The target is flavodoxin from Metamycoplasma arthritidis, a member of a family of small electron carriers. Its binding site here consists of a strand, the helices flanking it and nearby loops, and the design is an 80-residue minibinder.

Target sequence: MNLMMNKALVVYFSATGLTRKVAEEIVKTTGAQLEEIVPLEKYSDDDLTWTNPNSRASIEHKNPQMRPKIQLPLVNLDDYEIIYLGFPIWWGIAPAVVFSFLEMFNLANKKFMVFCTSGSSNALSAVADLNEKYPQANWISAMRFGYGFTNRHIKQWIEDNLK

Starting binder: MKELSKYKEISIKSKKGIRIKLKDGSPQEIPAGGYKLILNISPNNPKTYRLYVLKKDGDNEQYKIYQIPKEEFKKLLKEQ

A model of the two together, with the target as the first chain:
């Protein structure tokens, strides 16, 4: 793989670790810099109980303007040509901490490759929601990864969209 | 979000696939077979025309996302 690794960033939020594993494999494939979106308040198991309408994750989803606090990012997106943005799919879209991160930067014409994780949830709804919220950004591709993902899937995805 | 974005799915009818014009004027080929075209019908972004091209391989799904001119969007809708 002859990838231009300069100016690439992988940024992700991971609650249970699967998204982190995908992010690390993309870094291994591309040599990109790595940034984690870290909530100021860590999600507990109770917070992630989506069948409880009063759980933190449920409340964050029901209030589309909510932007949970995150640790100050160590990066500036302006320094990077391509952003790999990763998250688990929650109720068909990204968790609100991802929106908190994105809204700290000027996204105009910024190139995004979206990697999202789910056993069965639809990547279309997640990237379409991002397009709805941030139409000024250049959303190139979105791919869903499950537990059976491989480095070959990542390499093929990158080759399909960035060559 | 109470009002969900809506999508119109379009099957590729040509054995050779289709050729589309992107917003920047450049051509893009979408090959026949294995691909599904999805037009985003969104009330919140009436000046933005997006085409999602789905490639599904087993339990993996990949969307390629293009900005297209209004005229191209309308042309694809007529193919229904």
């Amino acid at each position: 793989m002859n990838l231009m690794m300069n100016k690439a960033l992988v940024v992700y939020f991971s609650a249970t670790g699967l998204t982190r594993k995908v992010a690390e494999e993309i870094v291994k494939t591309t040599g990109a810099q790595l940034e984690e979106i870290v909530p100021l308040e860590k999600y507990s198991d109770d917070d992630l109980t989506w069948t409880n309408p009063n759980s933190r994750a449920s409340i964050e989803h029901k209030n589309p303007q909510m932007r949970p606090k995150i640790q100050l990012p160590l990066v500036n997106l302006d320094d990077y040509e391509i952003i790999y943005l990763g998250f688990p799919i929650w109720w068909g879209i990204a968790p609100a901490v991802v929106f908190s991160f994105l809204e700290m930067f000027n996204l105009a014409n910024k190139k995004f490759m979206v990697f999202c994780t789910s056993g069965s949830s639809n990547a279309l709804s997640a990237v379409a929601d991002l397009n709805e919220k941030y139409p000024q950004a250049n959303w190139i591709s979105a791919m869903r990864f499950g537990y059976g993902f491989t480095n070959r899937h990542i390499k093929q995805w990158i080759e399909d969209n960035l060559k | 979000m109470k009002e969900l974005s809506k999508y119109k799915e379009i099957s590729i009818k040509s054995k050779k696939g289709i050729r589309i014009k992107l917003k920047d004027g450049s051509p893009q080929e979408i090959p026949a077979g294995g691909y599904k075209l999805i037009l985003n019908i969104s009330p919140n972004n009436p000046k933005t025309y997006r085409l999602y091209v789905l490639k599904k391989d087993g339990d993996n799904e990949q969307y390629k996302i293009y900005q297209i001119p209004k005229e191209e969007f309308k042309k694809l809708l007529k193919e229904q």

All structures and outcomes described here are computed predictions, plausible but untested by experiment.

At the start, the binder strand from Asn60 to Ile65 pairs with the target backbone between Ile140 and Arg144. Binder Tyr7, Ile38 and Tyr52 cover the target helix around Leu124, while several polar side chains surround target Glu132. Each round mutates the parent sequence, meaning the best binder so far.

Round 1 puts aspartate in place of Ser42, which hydrogen-bonds to target Glu132, and threonine in place of Tyr52, which covers target Leu124, Val127 and Ala128 and bonds to Asn131. Judged against the parent sequence, the predicted hold is far looser. Asp42 brings like charge near target Glu132, and Thr52 makes no lasting contact. Repulsion and lost packing probably both contribute.

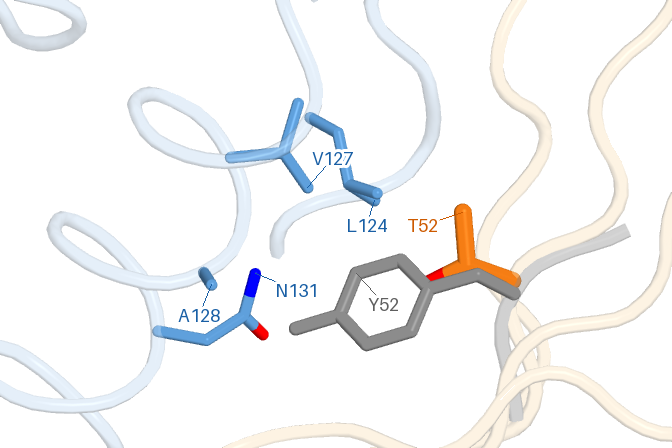
Threonine in place of Tyr52 near target Leu124, Val127, Ala128 and Asn131, with the old side chain gray, the new one orange and target residues blue. Only one of the repeated predictions is pictured each time, with dashes for its possible hydrogen bonds; the description keeps to bonds found in a majority of the models.

Round 2 tries serine in place of Gln62, which rests against target Met143 and Trp157 and hydrogen-bonds to Asp160 and Asn161. By the model's reckoning, the variant binds about as well as the parent, which is retained. Serine keeps only the Met143 contact, suggesting that glutamine's longer reach adds little.

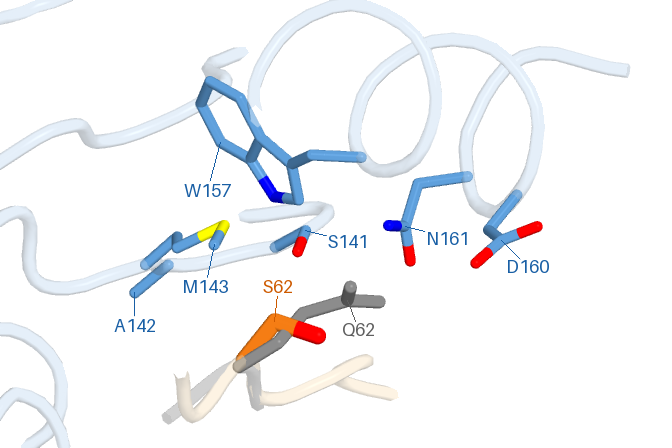
Serine in place of Gln62, with target Met143, Trp157, Asp160 and Asn161.

Round 3 puts phenylalanine in place of Tyr63, asparagine in place of Lys64 and glutamine in place of Ile65. On the target, the tyrosine touches Asn122 through Leu124, the lysine Asp160 and Asn161, and the isoleucine Val127 and Trp139 through Ser141. These mutations sharply lower predicted affinity. Backbone pairing survives, but hydrogen bonds to target Asn122 and Asp160 disappear, and Gln65 trades nonpolar packing for a hydrogen bond. Uncovering that hydrophobic patch is one plausible cause.

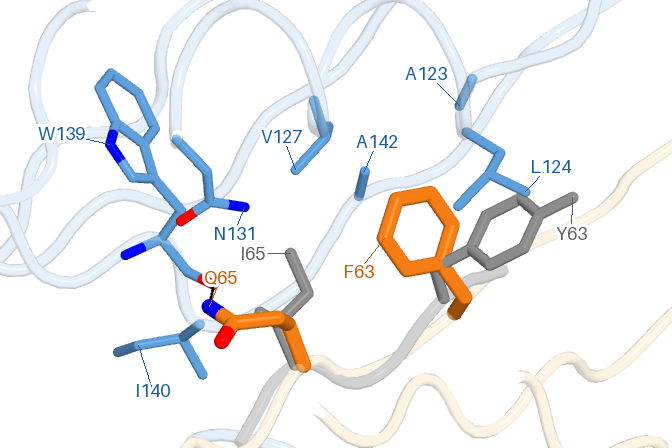
Phenylalanine in place of Tyr63 and glutamine in place of Ile65, with target Leu124, Val127, Trp139 and Ile140.

Round 4 combines methionine in place of Asn44, a hydrogen-bond partner of target Glu132, with serine in place of Gln62. The modelled hold is neither firmer nor looser, so the parent stays. Met44 still bonds to Glu132 through its backbone, and binder Arg50 gains a salt bridge there, perhaps offsetting losses elsewhere.

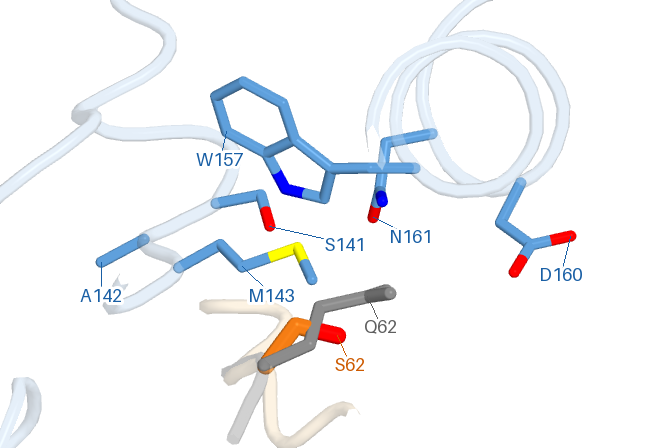
Serine in place of Gln62, with target Ser141, Met143 and Trp157.

Round 5 puts leucine in place of Lys8, proline in place of Lys47 and aspartate in place of Glu61. Only Glu61 has a steady contact, pairing with the backbone of target Arg144. The model rates this variant a weaker binder. Asp61 adds a salt bridge to Arg144, but binder Ile38 leaves target Leu124, and hydrogen bonds to target Glu132 are lost. The mutations may together shift how the binder sits.

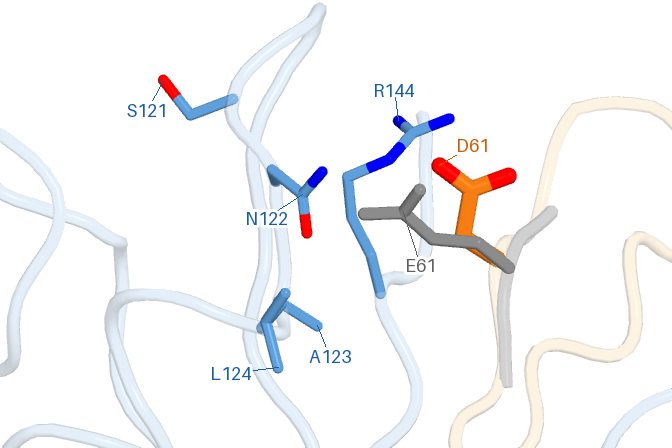
Aspartate in place of Glu61, with target Asn122, Ala123 and Arg144.

Round 6 tests arginine in place of Glu9, which has no regular partner on the target. Predicted affinity is essentially unchanged, and the parent stays. Arg9 only grazes target Leu124, probably too lightly to matter.

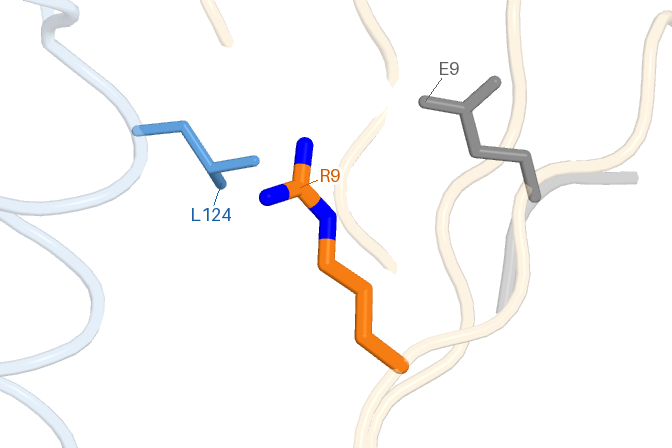
Arginine in place of Glu9 near target Leu124, with the old binder overlaid on the new pose.

Round 7 puts aspartate in place of Tyr52, the ring lying across target Leu124, Val127 and Ala128. Against the parent, the computed hold is far looser, and the model finds no reliable bound arrangement. A short, charged side chain is a poor cover for nonpolar surface. Together with the threonine result, this suggests that the position needs a large packing group.

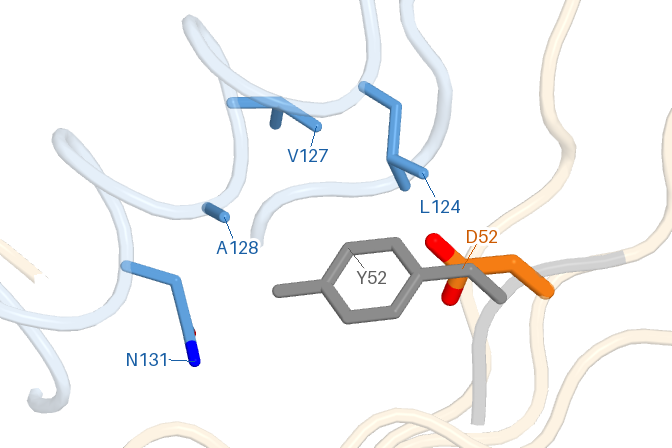
Aspartate in place of Tyr52, with target Leu124, Val127, Ala128 and Asn131.

Round 8 tries histidine in place of Asn45, which bonds to both the side chain and backbone of target Glu132. The variant is predicted to bind about equally well and is not adopted. His45 keeps the backbone bond and leans on target Pro135, apparently an even exchange.

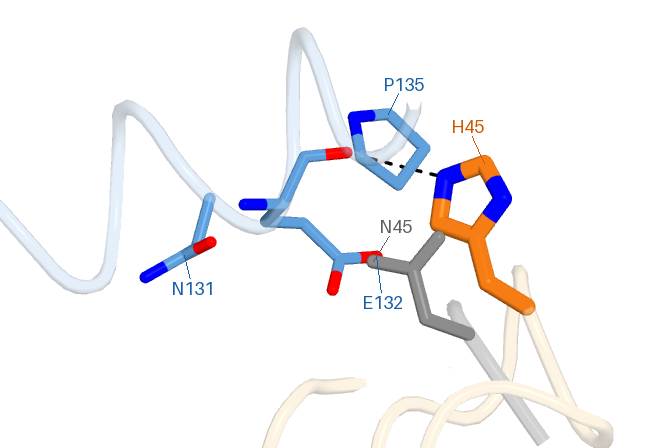
Histidine in place of Asn45, with target Asn131, Glu132 and Pro135.

Round 9 puts valine in place of Ile20 and aspartate in place of Asn40, neither in steady contact with the target. The pair raises predicted affinity, and the variant becomes the parent sequence. The new residues also stay off the target. However, binder Lys23 now reaches target Pro135 and Asn138, and binder Arg50 bonds to the backbone of target Asn131, while some contacts with Glu132 lapse. The benefit seems indirect, perhaps a small repositioning.

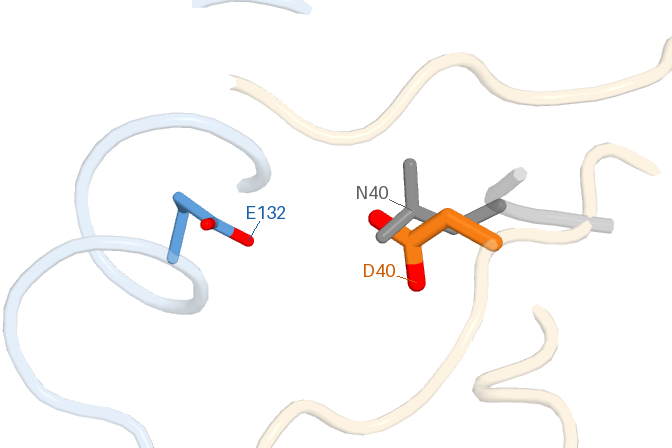
Aspartate in place of Asn40, with target Glu132.

Round 10 pairs arginine in place of Glu9 with serine in place of Gly17, both at positions without stable target contacts. The expected hold matches that of the parent, which stays. Arg9 again just brushes target Leu124, and Ser17 finds no partner.

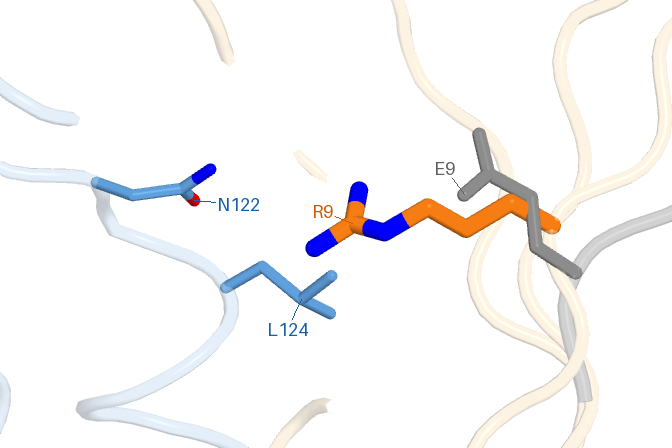
Arginine in place of Glu9, with target Asn122 and Leu124.

Round 11 puts glutamine in place of Tyr7, tryptophan in place of Ile38 and glutamine in place of Asn60. The first two touch target Leu124, and the third touches target Met143 and His153. By the model's reckoning this is a stronger binder, and all three mutations are carried forward. Gln7 lies against target Ala128, while Trp38 and Gln60 keep their predecessors' partners. The broad indole ring may cover Leu124 more fully, though this round cannot apportion credit.

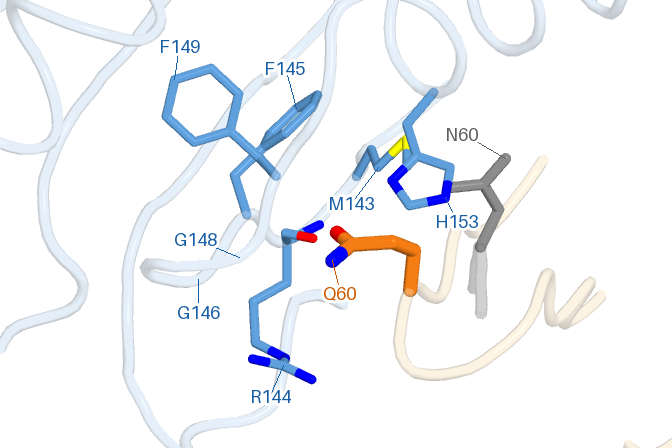
Glutamine in place of Asn60, with target Met143, Phe149 and His153.

Round 12 tests leucine in place of Ser14, a strand residue outside the interface. The mutation raises predicted affinity and joins the parent sequence. Leu14 gains no target contact, and binder Glu61 loses its backbone bond to target Arg144, so the contacts do not explain the improvement.

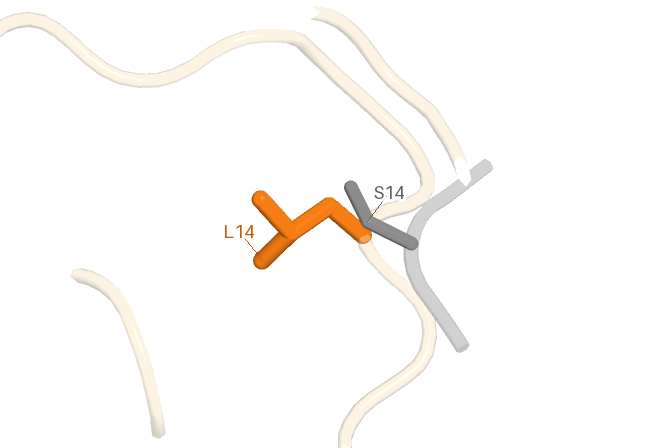
Leucine in place of Ser14, with no target residue near enough to show.

Round 13 puts valine in place of Ile30 and aspartate in place of Lys36, neither of which holds the target. The modelled grip is about the same, and the parent stays. Both new residues remain unengaged, and small shifts elsewhere appear to balance.

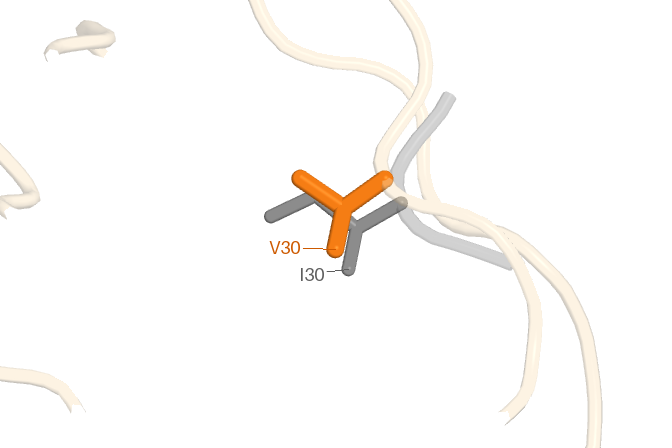
Valine in place of Ile30, with no target residue close by.

Round 14 combines aspartate in place of Lys36, isoleucine in place of Trp38 and serine in place of Gln62. Trp38 covers target Leu124, and Gln62 now bonds to target Ser141 as well as its earlier partners. The model finds a far weaker binder. Ile38 still touches Leu124, Ser62 keeps only target Met143, and binder Gln7 leaves target Ala128. Since the other two mutations are tolerated in earlier rounds, losing tryptophan's bulk is the likeliest cause, although a combined effect is possible.

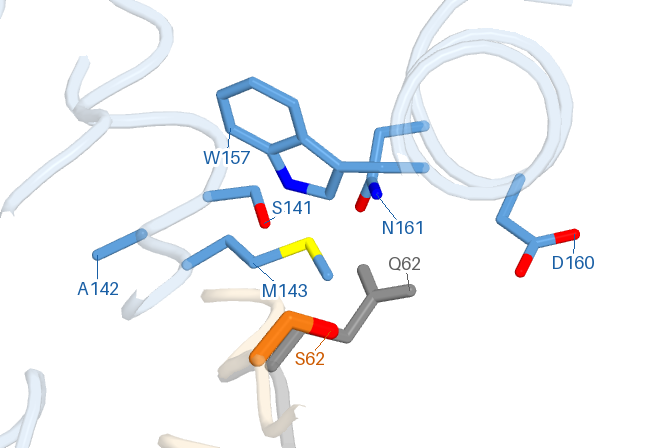
Serine in place of Gln62, with target Ser141, Met143, Asp160 and Asn161.

Round 15 isolates serine in place of Gln62, the partner of target Ser141, Asp160 and Asn161. Computed affinity is about unchanged, and the parent is kept. Again only the contact with target Met143 remains, so this mutation alone does not account for the previous drop.

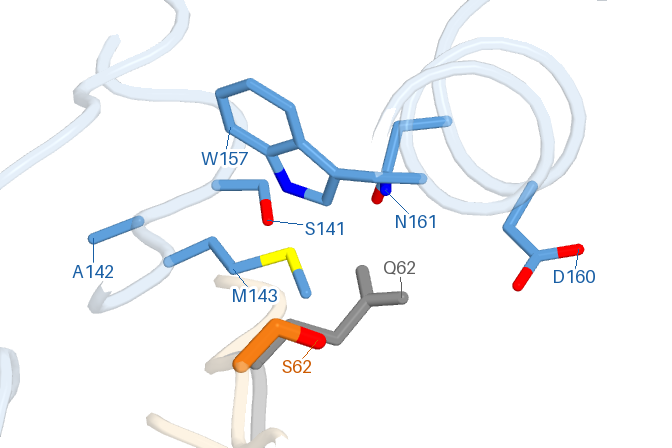
Serine in place of Gln62, with target Ser141, Ala142 and Met143.

Round 16 tries isoleucine in place of Pro27, which has no persistent target contact. Judged against the parent, the predicted hold is looser. Ile27 also makes none, but binder Lys23 slips off target Asn138. Proline's rigid ring may help position the nearby loop carrying that lysine.

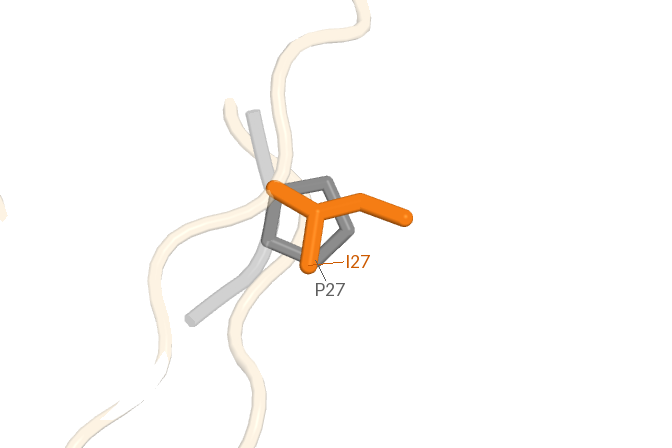
Isoleucine in place of Pro27, with no target residue within range.

Round 17 joins serine in place of Gln62, whose partners are as before, with glutamate in place of Lys74, a helix residue off the interface. The variant is modelled to bind as well as the parent, which stays. Ser62 touches only target Met143, Glu74 stays unengaged, and binder Ile65 loses its packing against target Ile140 at little apparent cost.

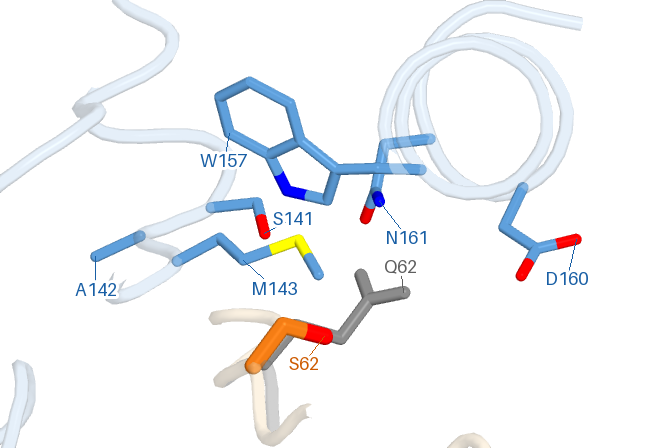
Serine in place of Gln62, with target Met143, Trp157 and Asn161.

Round 18 puts glutamate in place of Arg50, histidine in place of Gln60 and methionine in place of Glu61. On the target, the arginine engages Asn131 and Glu132, the glutamine meets Met143 and His153, and Glu61 of the binder skims Ala142 through Arg144. The mutations greatly lower predicted affinity. His60 adds packing against target Phe149 and a bond to His153, and Met61 remains peripheral, but Glu50 keeps only a bond to target Asn131. Replacing a salt bridge with negative charge near Glu132 is the probable cause, though it is not tested alone.

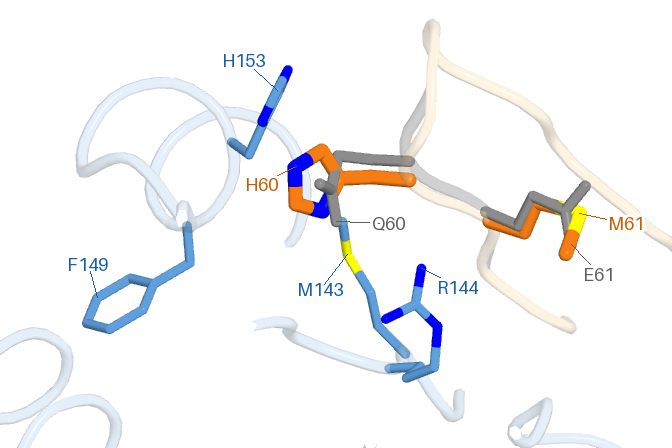
Histidine in place of Gln60 and methionine in place of Glu61, with target Met143, Arg144, Phe149 and His153.

The best design is the parent established in round 12, carrying Gln7, Leu14, Val20, Trp38, Asp40 and Gln60. It is predicted to bind far better than the starting design, with a confidently modelled interface.

Final binder: MKELSKQKEISIKLKKGIRVKLKDGSPQEIPAGGYKLWLDISPNNPKTYRLYVLKKDGDQEQYKIYQIPKEEFKKLLKEQ

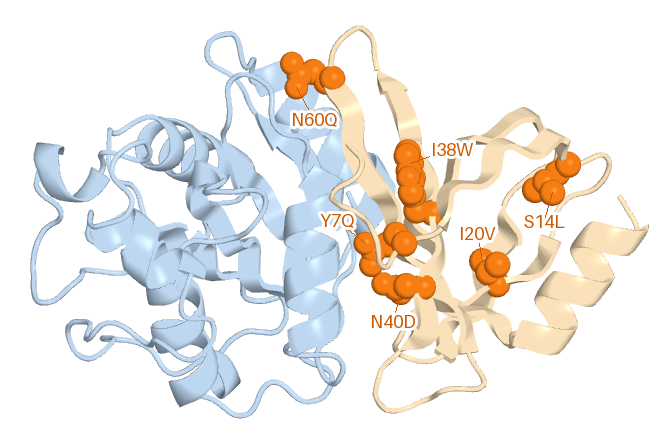
The final complex, with the target pale blue, the binder pale orange and side chains that differ from the start as orange spheres.

The predictions favor a binder that pairs a strand with target Ile140 and Ala142 and covers the adjoining nonpolar surface with large side chains. That means aromatics at binder positions 52, 63 and probably 38 around target Leu124, and a hydrophobic residue at 65 against target Val127 and Trp139. They also appear to favor a positive hydrogen-bond donor at binder position 50, facing target Asn131 and Glu132, whereas position 62 accepts either glutamine or serine. Away from the interface, they favor binder Leu14, Pro27 and the pairing of Val20 with Asp40. They argue against small or polar replacements at binder positions 52 and 65, and against acidic residues at 42 or 50, close to target Glu132.